# Shaping a nanobody against acetaldehyde dehydrogenase

A phenylalanine on a loop marks this site on the target, acetaldehyde dehydrogenase from Rossellomorea. Beside it sits a methionine, with acidic residues nearby.

Target sequence: MSVSATDAAVGVIKRLREKHGPLLFHQSGGCCDGSAPICLEEGDLLIGDGDVLVGTVSQTPFYMSREQFEYWKAFDILLDVKEGRGGMFSLESAIGVRFVTTSSLKK

Starting nanobody: QLQLVESGGGLVQAGGSMRLSCAASGSIDGLAMGWHRQAPGKQRELVAAIGRRTTNYDDSVKGRFTISRDNTKNTVYLQMNSLKVEDTAVYYCARIDPLTDEADYWGQGTQVTVSS

The predicted pose of the binder on its target:
């Protein structure tokens, strides 16, 4: 399993890092419309034994719950961004965009 | 186990102001918190939410209500200005899971009544 980001997502990450400092991503729970990642300042979410570091995009760690990792581990993840509103605590919502992920079967 | 106790509600005239407080039994540092309200005959709805550096408001209260926190006192506040009769409700403090945006702990609620 790997995670990568589009140029548009990298641009938004860099903008948010300039404003807020180090960030993290966490892929939220299991349904399709609820599976969008949340973007927080590093330290705003306690990362523990139930979380897996999937990878790093634009110097920003991307986590999943262990349960989600088991479901998604056969896939590669692409982080993108589009117009809209993310979760209420997700930092990109303040600038009128929403991070989204798409997945593809790696074999 | 985290306990949340709301206070500061009561009767207020339309156009007036009121500040609600939510005292937590333990540290709220790093927790996402919110205020919800339930008017008679309606479902409980989010009014305002606060993370470490983020705030979110329902459109009906934006510009009139301000959520804030004092982590040293383990307290969350809701400053309500320019109150309207439609703001009449029981107001609840809650802890919010930032991954799901759902409340997972609730206070007992405090009544706010706005008279014309």
């Amino acid at each position: 399993m790997s995670v990568s980001a589009t140029d548009a997502a990298v641009g938004v990450i860099k903008r948010l890092r300039e404003k807020h400092g180090p960030l993290l991503f966490h892929q939220s729970g299991g349904c399709c419309d609820g599976s969008a990642p949340i973007c927080l300042e590093e330290g705003d979410l306690l990362i523990g034994d139930g979380d897996v570091l999937v990878g790093t995009v634009s110097q920003t760690p991307f986590y999943m719950s262990r349960e989600q990792f088991e479901y998604w581990k056969a896939f590669d993840i692409l982080l993108d961004v589009k117009e809209g509103r993310g979760g209420m605590f997700s930092l990109e919502s303040a600038i009128g965009v929403r991070f989204v992920t798409t997945s593809s079967l790696k074999k | 186990q985290l306990q949340l106790v709301e206070s500061g509600g009561g009767l207020v005239q339309a156009g007036g102001s009121m500040r609600l407080s939510c005292a937590a039994s333990g540290s709220i540092d790093g927790l996402a918190m919110g205020w919800h309200r339930q008017a008679p005959g309606k479902q409980r709805e989010l009014v305002a939410a606060i993370g470490r550096r983020t705030t979110n408001y329902d459109d009906s209260v934006k510009g009139r209500f301000t959520i804030s926190r004092d982590n040293t006192k383990n307290t969350v506040y809701l400053q309500m200005n320019s109150l309207k009769v439609e703001d009449t409700a029981v107001y609840y403090c809650a802890r919010i899971d930032p991954l799901t945006d759902e409340a997972d702990y609730w206070g007992q609620g405090t009544q706010v009544t706005v008279s014309s």

Numbering runs sequentially along each chain, without an antibody scheme. All structures and outcomes here, however believable, are computed rather than measured.

At the start, binder A32, A49, I96 and P98 surround that phenylalanine, target F89. Binder L46, N56 and D101 meet target M88, while binder R52 and R53 face the target's acidic pair, E41 and D44.

## P98V

What happens when valine replaces a proline in CDR3?

Result: P98V ranks higher than the start and is kept. Both residues rest against target F89, and binder L99 loses contact with target L45, so the contacts do not explain the gain.

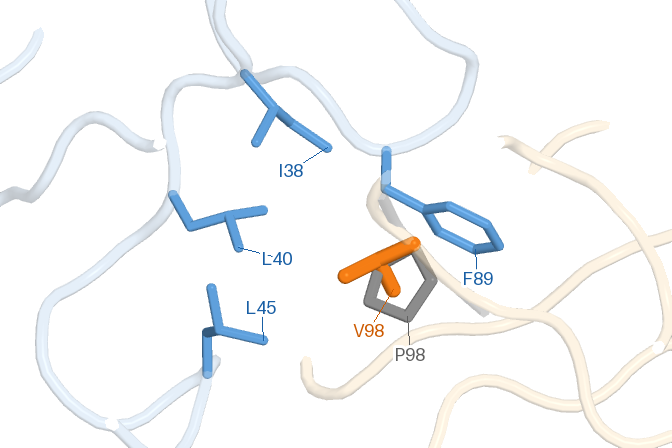
P98V, with the old side chain gray, the new one orange, and target I38, L40, L45 and F89 blue. Here and below, any dashes link polar atoms that lie close in one sampled model; the text goes by what most predictions agree on, which may be fewer bonds.

## N56I

How does isoleucine compare with asparagine in CDR2?

Result: N56I outperforms the best design so far in silico and carries forward. Isoleucine keeps the contact with target M88 and adds F89, while binder L99 reaches target I38. A nonpolar side chain probably suits these greasy neighbors better than an amide.

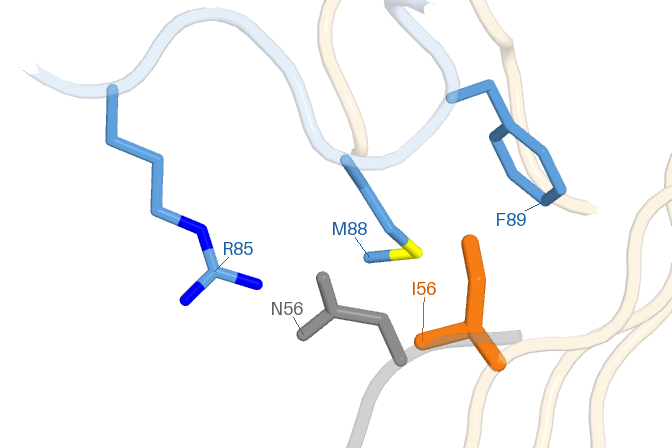
N56I beside target R85, M88 and F89.

## T54Y

What does tyrosine do in place of this CDR2 threonine?

Result: T54Y scores far below the best design so far and is dropped. Threonine only grazes target E41, D44 and L91, whereas tyrosine lies against F89 and hydrogen-bonds to its backbone. These attractive-looking contacts leave the fall unexplained.

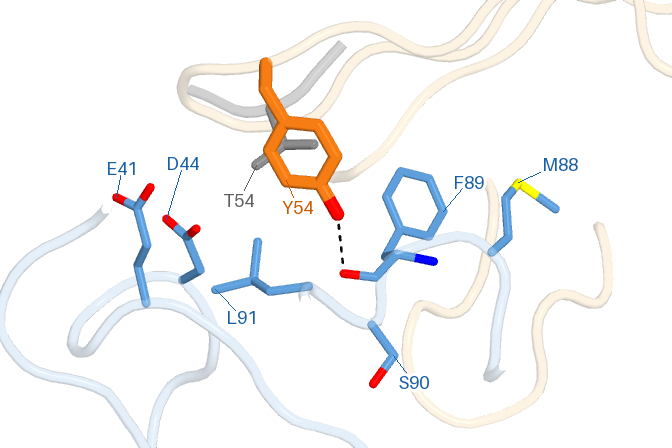
T54Y among target E41, D44, F89 and L91.

## A32L

Suppose a CDR1 alanine grows into leucine: what follows?

Result: A32L ranks far lower, so alanine stays. Alanine sits against target F89, but the mutant has no reliably modelled placement on the target. There may be too little room for the larger side chain.

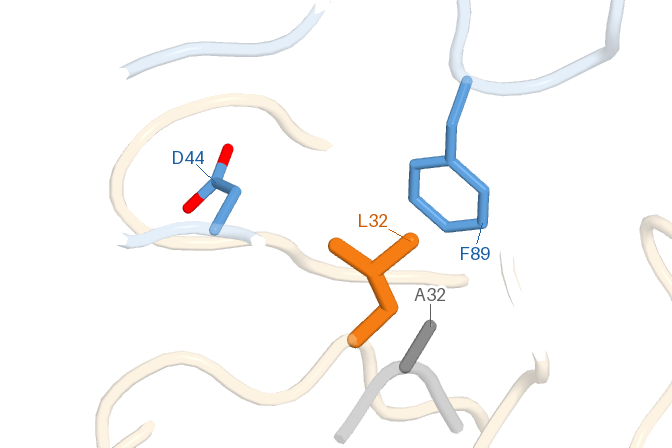
A32L near target D44 and F89.

## D101L

How does trading a CDR3 charge for leucine turn out?

Result: D101L is expected to hurt greatly and is set aside. Aspartate touches target G87 and M88 and hydrogen-bonds to the M88 backbone. Leucine's side chain cannot make that bond, which may be why the complex can no longer be predicted with confidence.

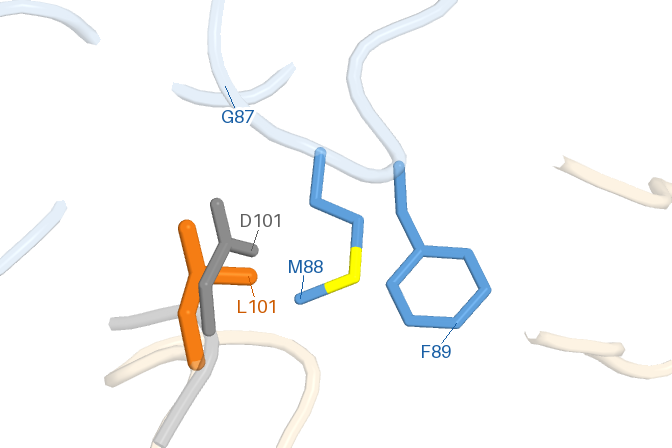
D101L with target G87, M88 and F89.

## G51Y

What if a CDR2 glycine becomes tyrosine?

Result: G51Y underperforms in silico and is not kept. Glycine hardly reaches target F89. Tyrosine contacts L40 and F89, and both it and binder R52 form hydrogen bonds to the target D44 backbone. Nothing in these added contacts accounts for the decline.

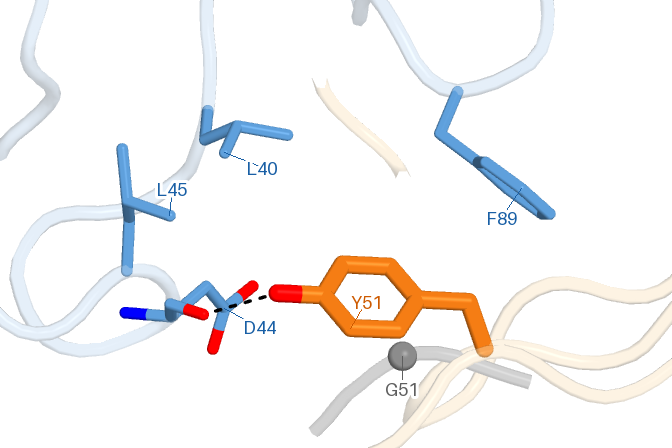
G51Y beside target L40, D44, L45 and F89.

## I96E

How does glutamate fare in place of a CDR3 isoleucine?

Result: I96E ranks lower, and isoleucine remains. Isoleucine touches target M88 and F89, but glutamate retains only F89, and binder R52 loses its salt bridge to target D44. Holding a charge against nonpolar side chains is probably costly.

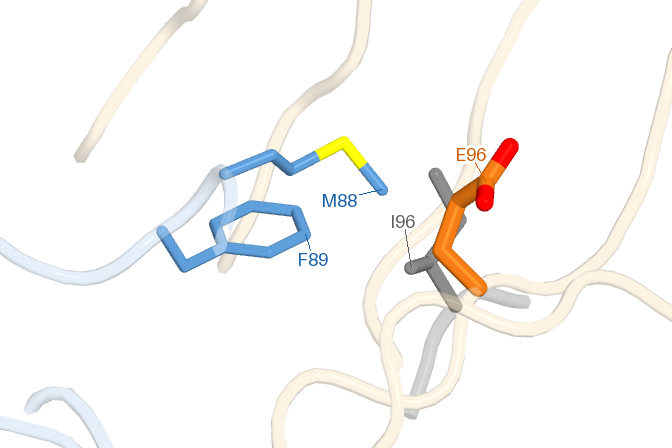
I96E next to target M88 and F89.

## R52L

What comes of exchanging this CDR2 arginine for leucine?

Result: R52L scores below the best design so far and is dropped. Leucine still touches target D44 but cannot reproduce arginine's salt bridge. That loss seems to outweigh a new contact between binder L99 and target S28.

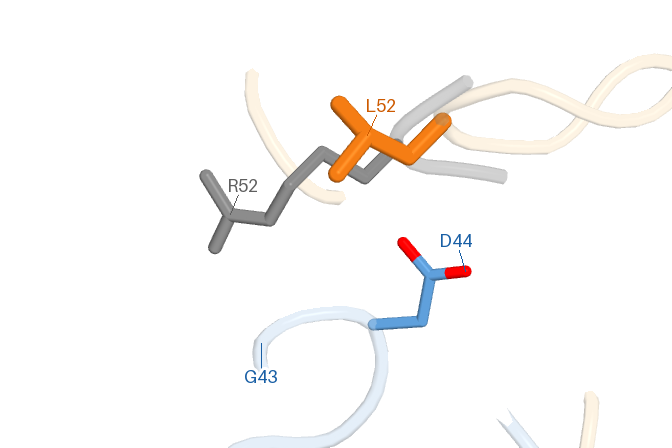
R52L near target G43 and D44.

## I56L

Does it matter where the side chain at binder position 56 branches?

Result: I56L ranks about level, so isoleucine stays. Both isomers lie against target M88 and F89, suggesting that nonpolar character counts for more here than exact shape.

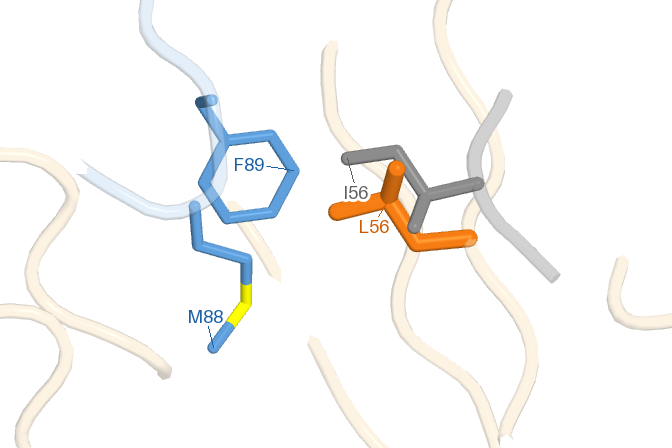
I56L alongside target M88 and F89.

## A32T

What about threonine at the CDR1 alanine?

Result: A32T is expected to hurt and is left behind. Contact with target F89 gives way to a hydrogen bond to the D44 backbone. Binder R52, R53 and T54 gain hydrogen bonds, but R52's salt bridge disappears, as do contacts from binder L99 and D101 to target I38 and G87, respectively. As with leucine, extra bulk may disturb a close fit.

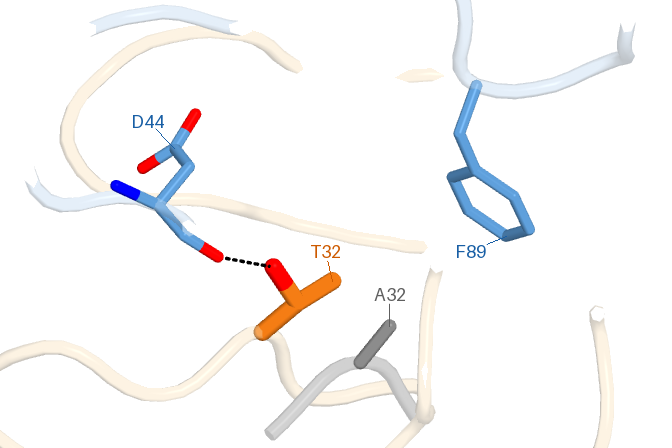
A32T with target D44 and F89.

## A49T

How does the same swap play out in CDR2?

Result: A49T underperforms by a wide margin in silico and is discarded. Alanine nestles against target F89, whereas the mutant yields no dependable binding arrangement. A branched, polar group may crowd the ring.

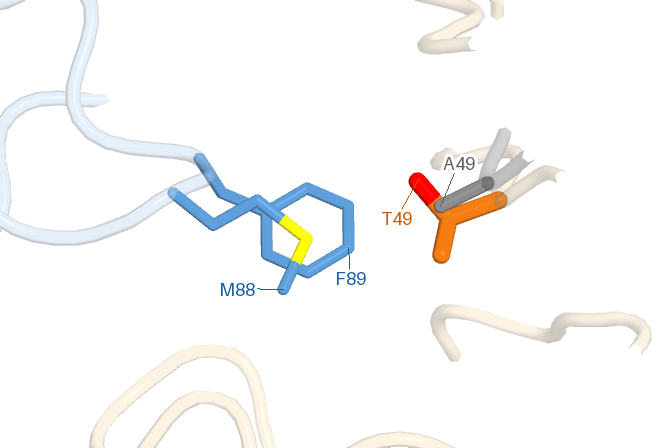
A49T near target M88 and F89.

## G51L

Where does leucine at binder position 51 stand?

Result: G51L scores about the same as the best design so far and is not adopted. Leucine reaches target D44 and F89 where glycine scarcely does, and binder R52, R53 and T54 gain hydrogen bonds with D44. Losses may offset this: R52's salt bridge goes, binder A32 leaves target F89, and binder L99 leaves target I38.

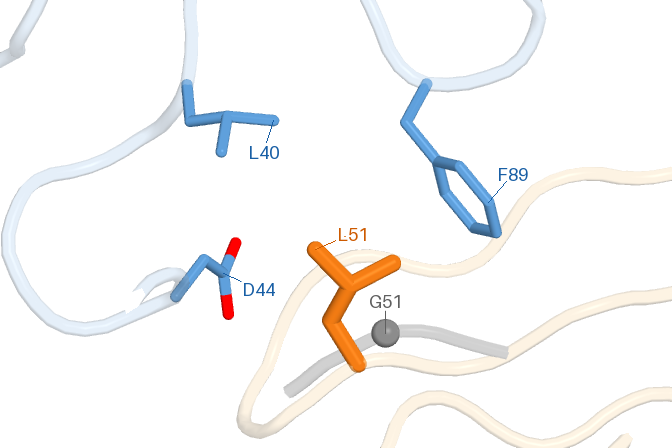
G51L among target L40, D44 and F89.

## R53N

What happens when CDR2's R53 becomes a neutral asparagine?

Result: R53N leaves the ranking essentially unchanged, and arginine is retained. A hydrogen bond replaces the salt bridge to target E41, and binder L99 regains target L45. Together these appear to be a fair exchange.

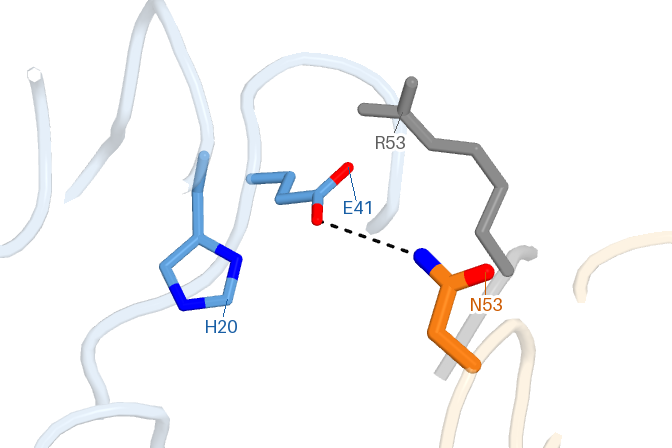
R53N beside target H20 and E41.

## R52Y

How does an aromatic side chain do at binder position 52?

Result: R52Y ranks lower and is dropped. Arginine's packing and salt bridge with target D44 give way to a hydrogen bond from the binder's backbone, while binder V98 gains target L40. As with leucine, the missing positive charge is a likely cause.

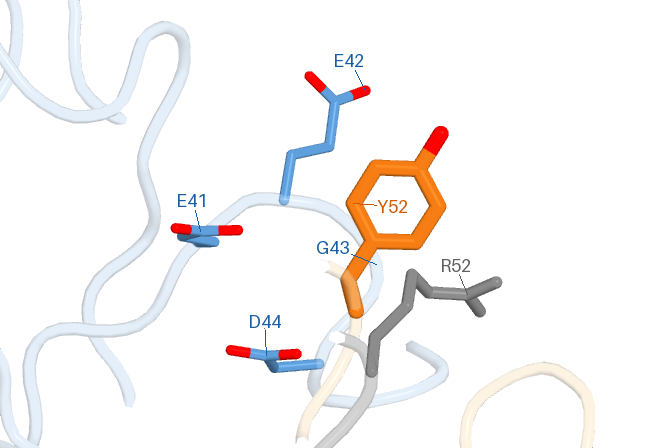
R52Y with target E41, E42, G43 and D44.

## G51W

What does tryptophan do in place of the CDR2 glycine?

Result: G51W scores above the best design so far and is kept, giving P98V+N56I+G51W. Where glycine only brushes target F89, tryptophan spans L40, D44 and F89. Target D44 gains a hydrogen bond from binder R52 to its backbone and a salt bridge with binder R53. Binder T54 picks up target F89 as binder I96 releases it. Since tyrosine ranks lower and leucine level, the particular fit of the indole ring probably matters more than bulk alone.

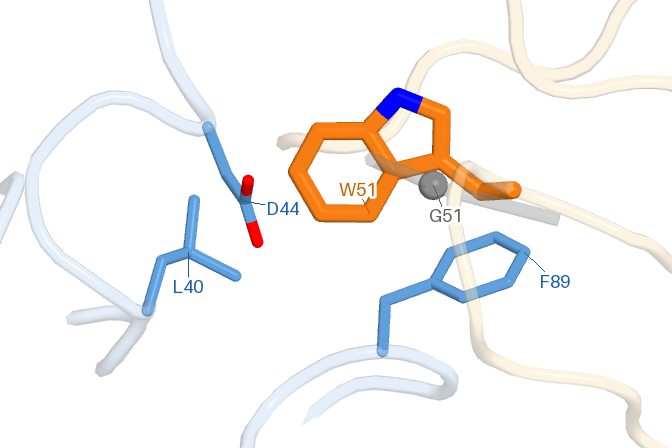
G51W next to target L40, D44 and F89.

## R53N with W51 present

How does asparagine at binder position 53 fare in this setting?

Result: R53N now underperforms in silico, so arginine stays. Arginine here forms salt bridges with target E41 and D44, while asparagine holds no lasting contact, and binder I56 loses target F89. The arginine seems to matter more once it serves both acids.

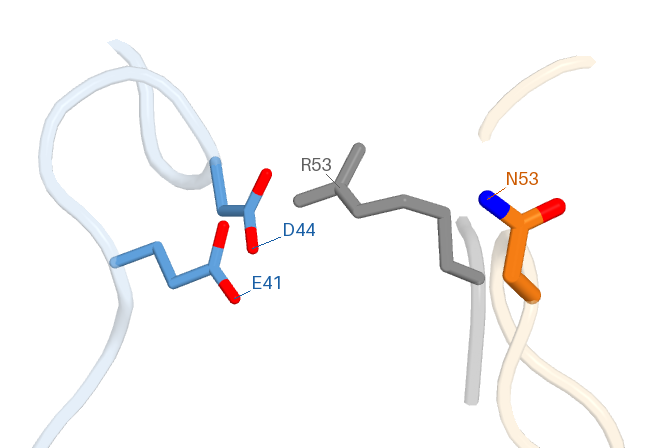
R53N near target E41 and D44.

## D101L with W51 present

And what of leucine at binder position 101 in this design?

Result: D101L again ranks far lower and is discarded. Leucine touches target M88 and F89 but gives up G87 and the hydrogen bond to the M88 backbone, a plausible cause both times. Binder A49 gains target F89, but binder T54 and V98 lose target F89 and L40, respectively. Binder K62 also nears the like-charged target R85.

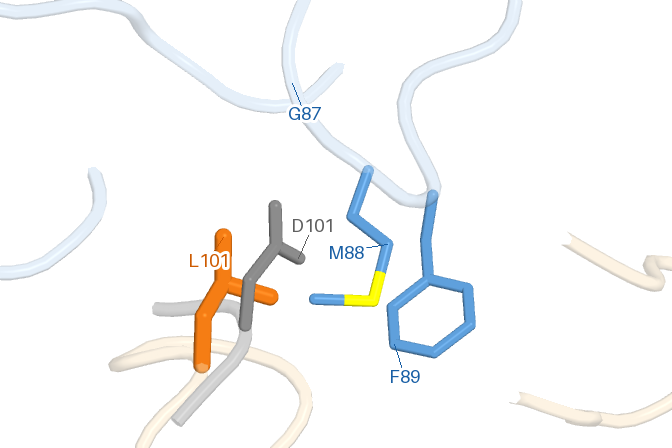
D101L beside target G87, M88 and F89.

## T54Y with W51 present

Where does tyrosine at binder position 54 rank in this context?

Result: T54Y outperforms the best design so far in silico and is kept. Threonine touches target F89; tyrosine keeps that, adds L91 and hydrogen-bonds to E41 and D44. Binder I96 also gains target M88. Only G51W separates this mutant from the earlier T54Y, so tryptophan may position the tyrosine with its ring on nonpolar residues and its hydroxyl toward the acids.

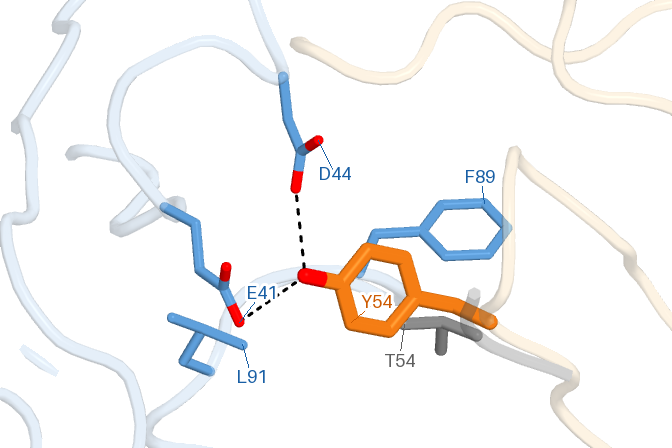
T54Y with target E41, D44, F89 and L91.

## P98V+N56I+G51W+T54Y

This combination is the best overall. It ranks far higher than the start, and its interface is predicted with confidence.

Final sequence: QLQLVESGGGLVQAGGSMRLSCAASGSIDGLAMGWHRQAPGKQRELVAAIWRRYTIYDDSVKGRFTISRDNTKNTVYLQMNSLKVEDTAVYYCARIDVLTDEADYWGQGTQVTVSS

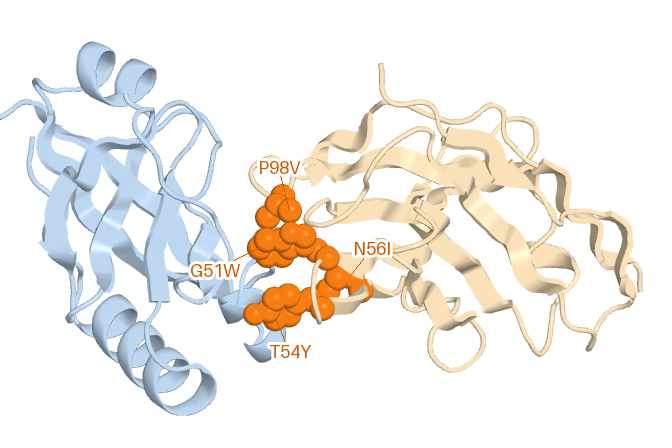
The whole final complex, with the target pale blue, the binder pale orange and side chains that differ from the start as orange spheres.

## What this target wants from a binder

The predictions favor a nonpolar cradle around target M88 and F89. On the binder, that means tryptophan at 51, isoleucine or leucine at 56, isoleucine at 96 and valine at 98. Framework L46 and CDR3 L99 also touch the target, though neither is varied.

They also favor specific polar partners: binder D101 for the target M88 backbone, and arginines at 52 and 53 for the acidic patch of target E41 and D44. With W51 present, tyrosine at binder position 54 links the acidic and nonpolar patches.

The predictions argue against enlarging binder A32 or A49, placing an acid at 96, putting tyrosine at 51, or giving up R52 or D101. Context matters too: T54Y is expected to hurt greatly with glycine at 51, and R53N is expected to hurt once tryptophan is there.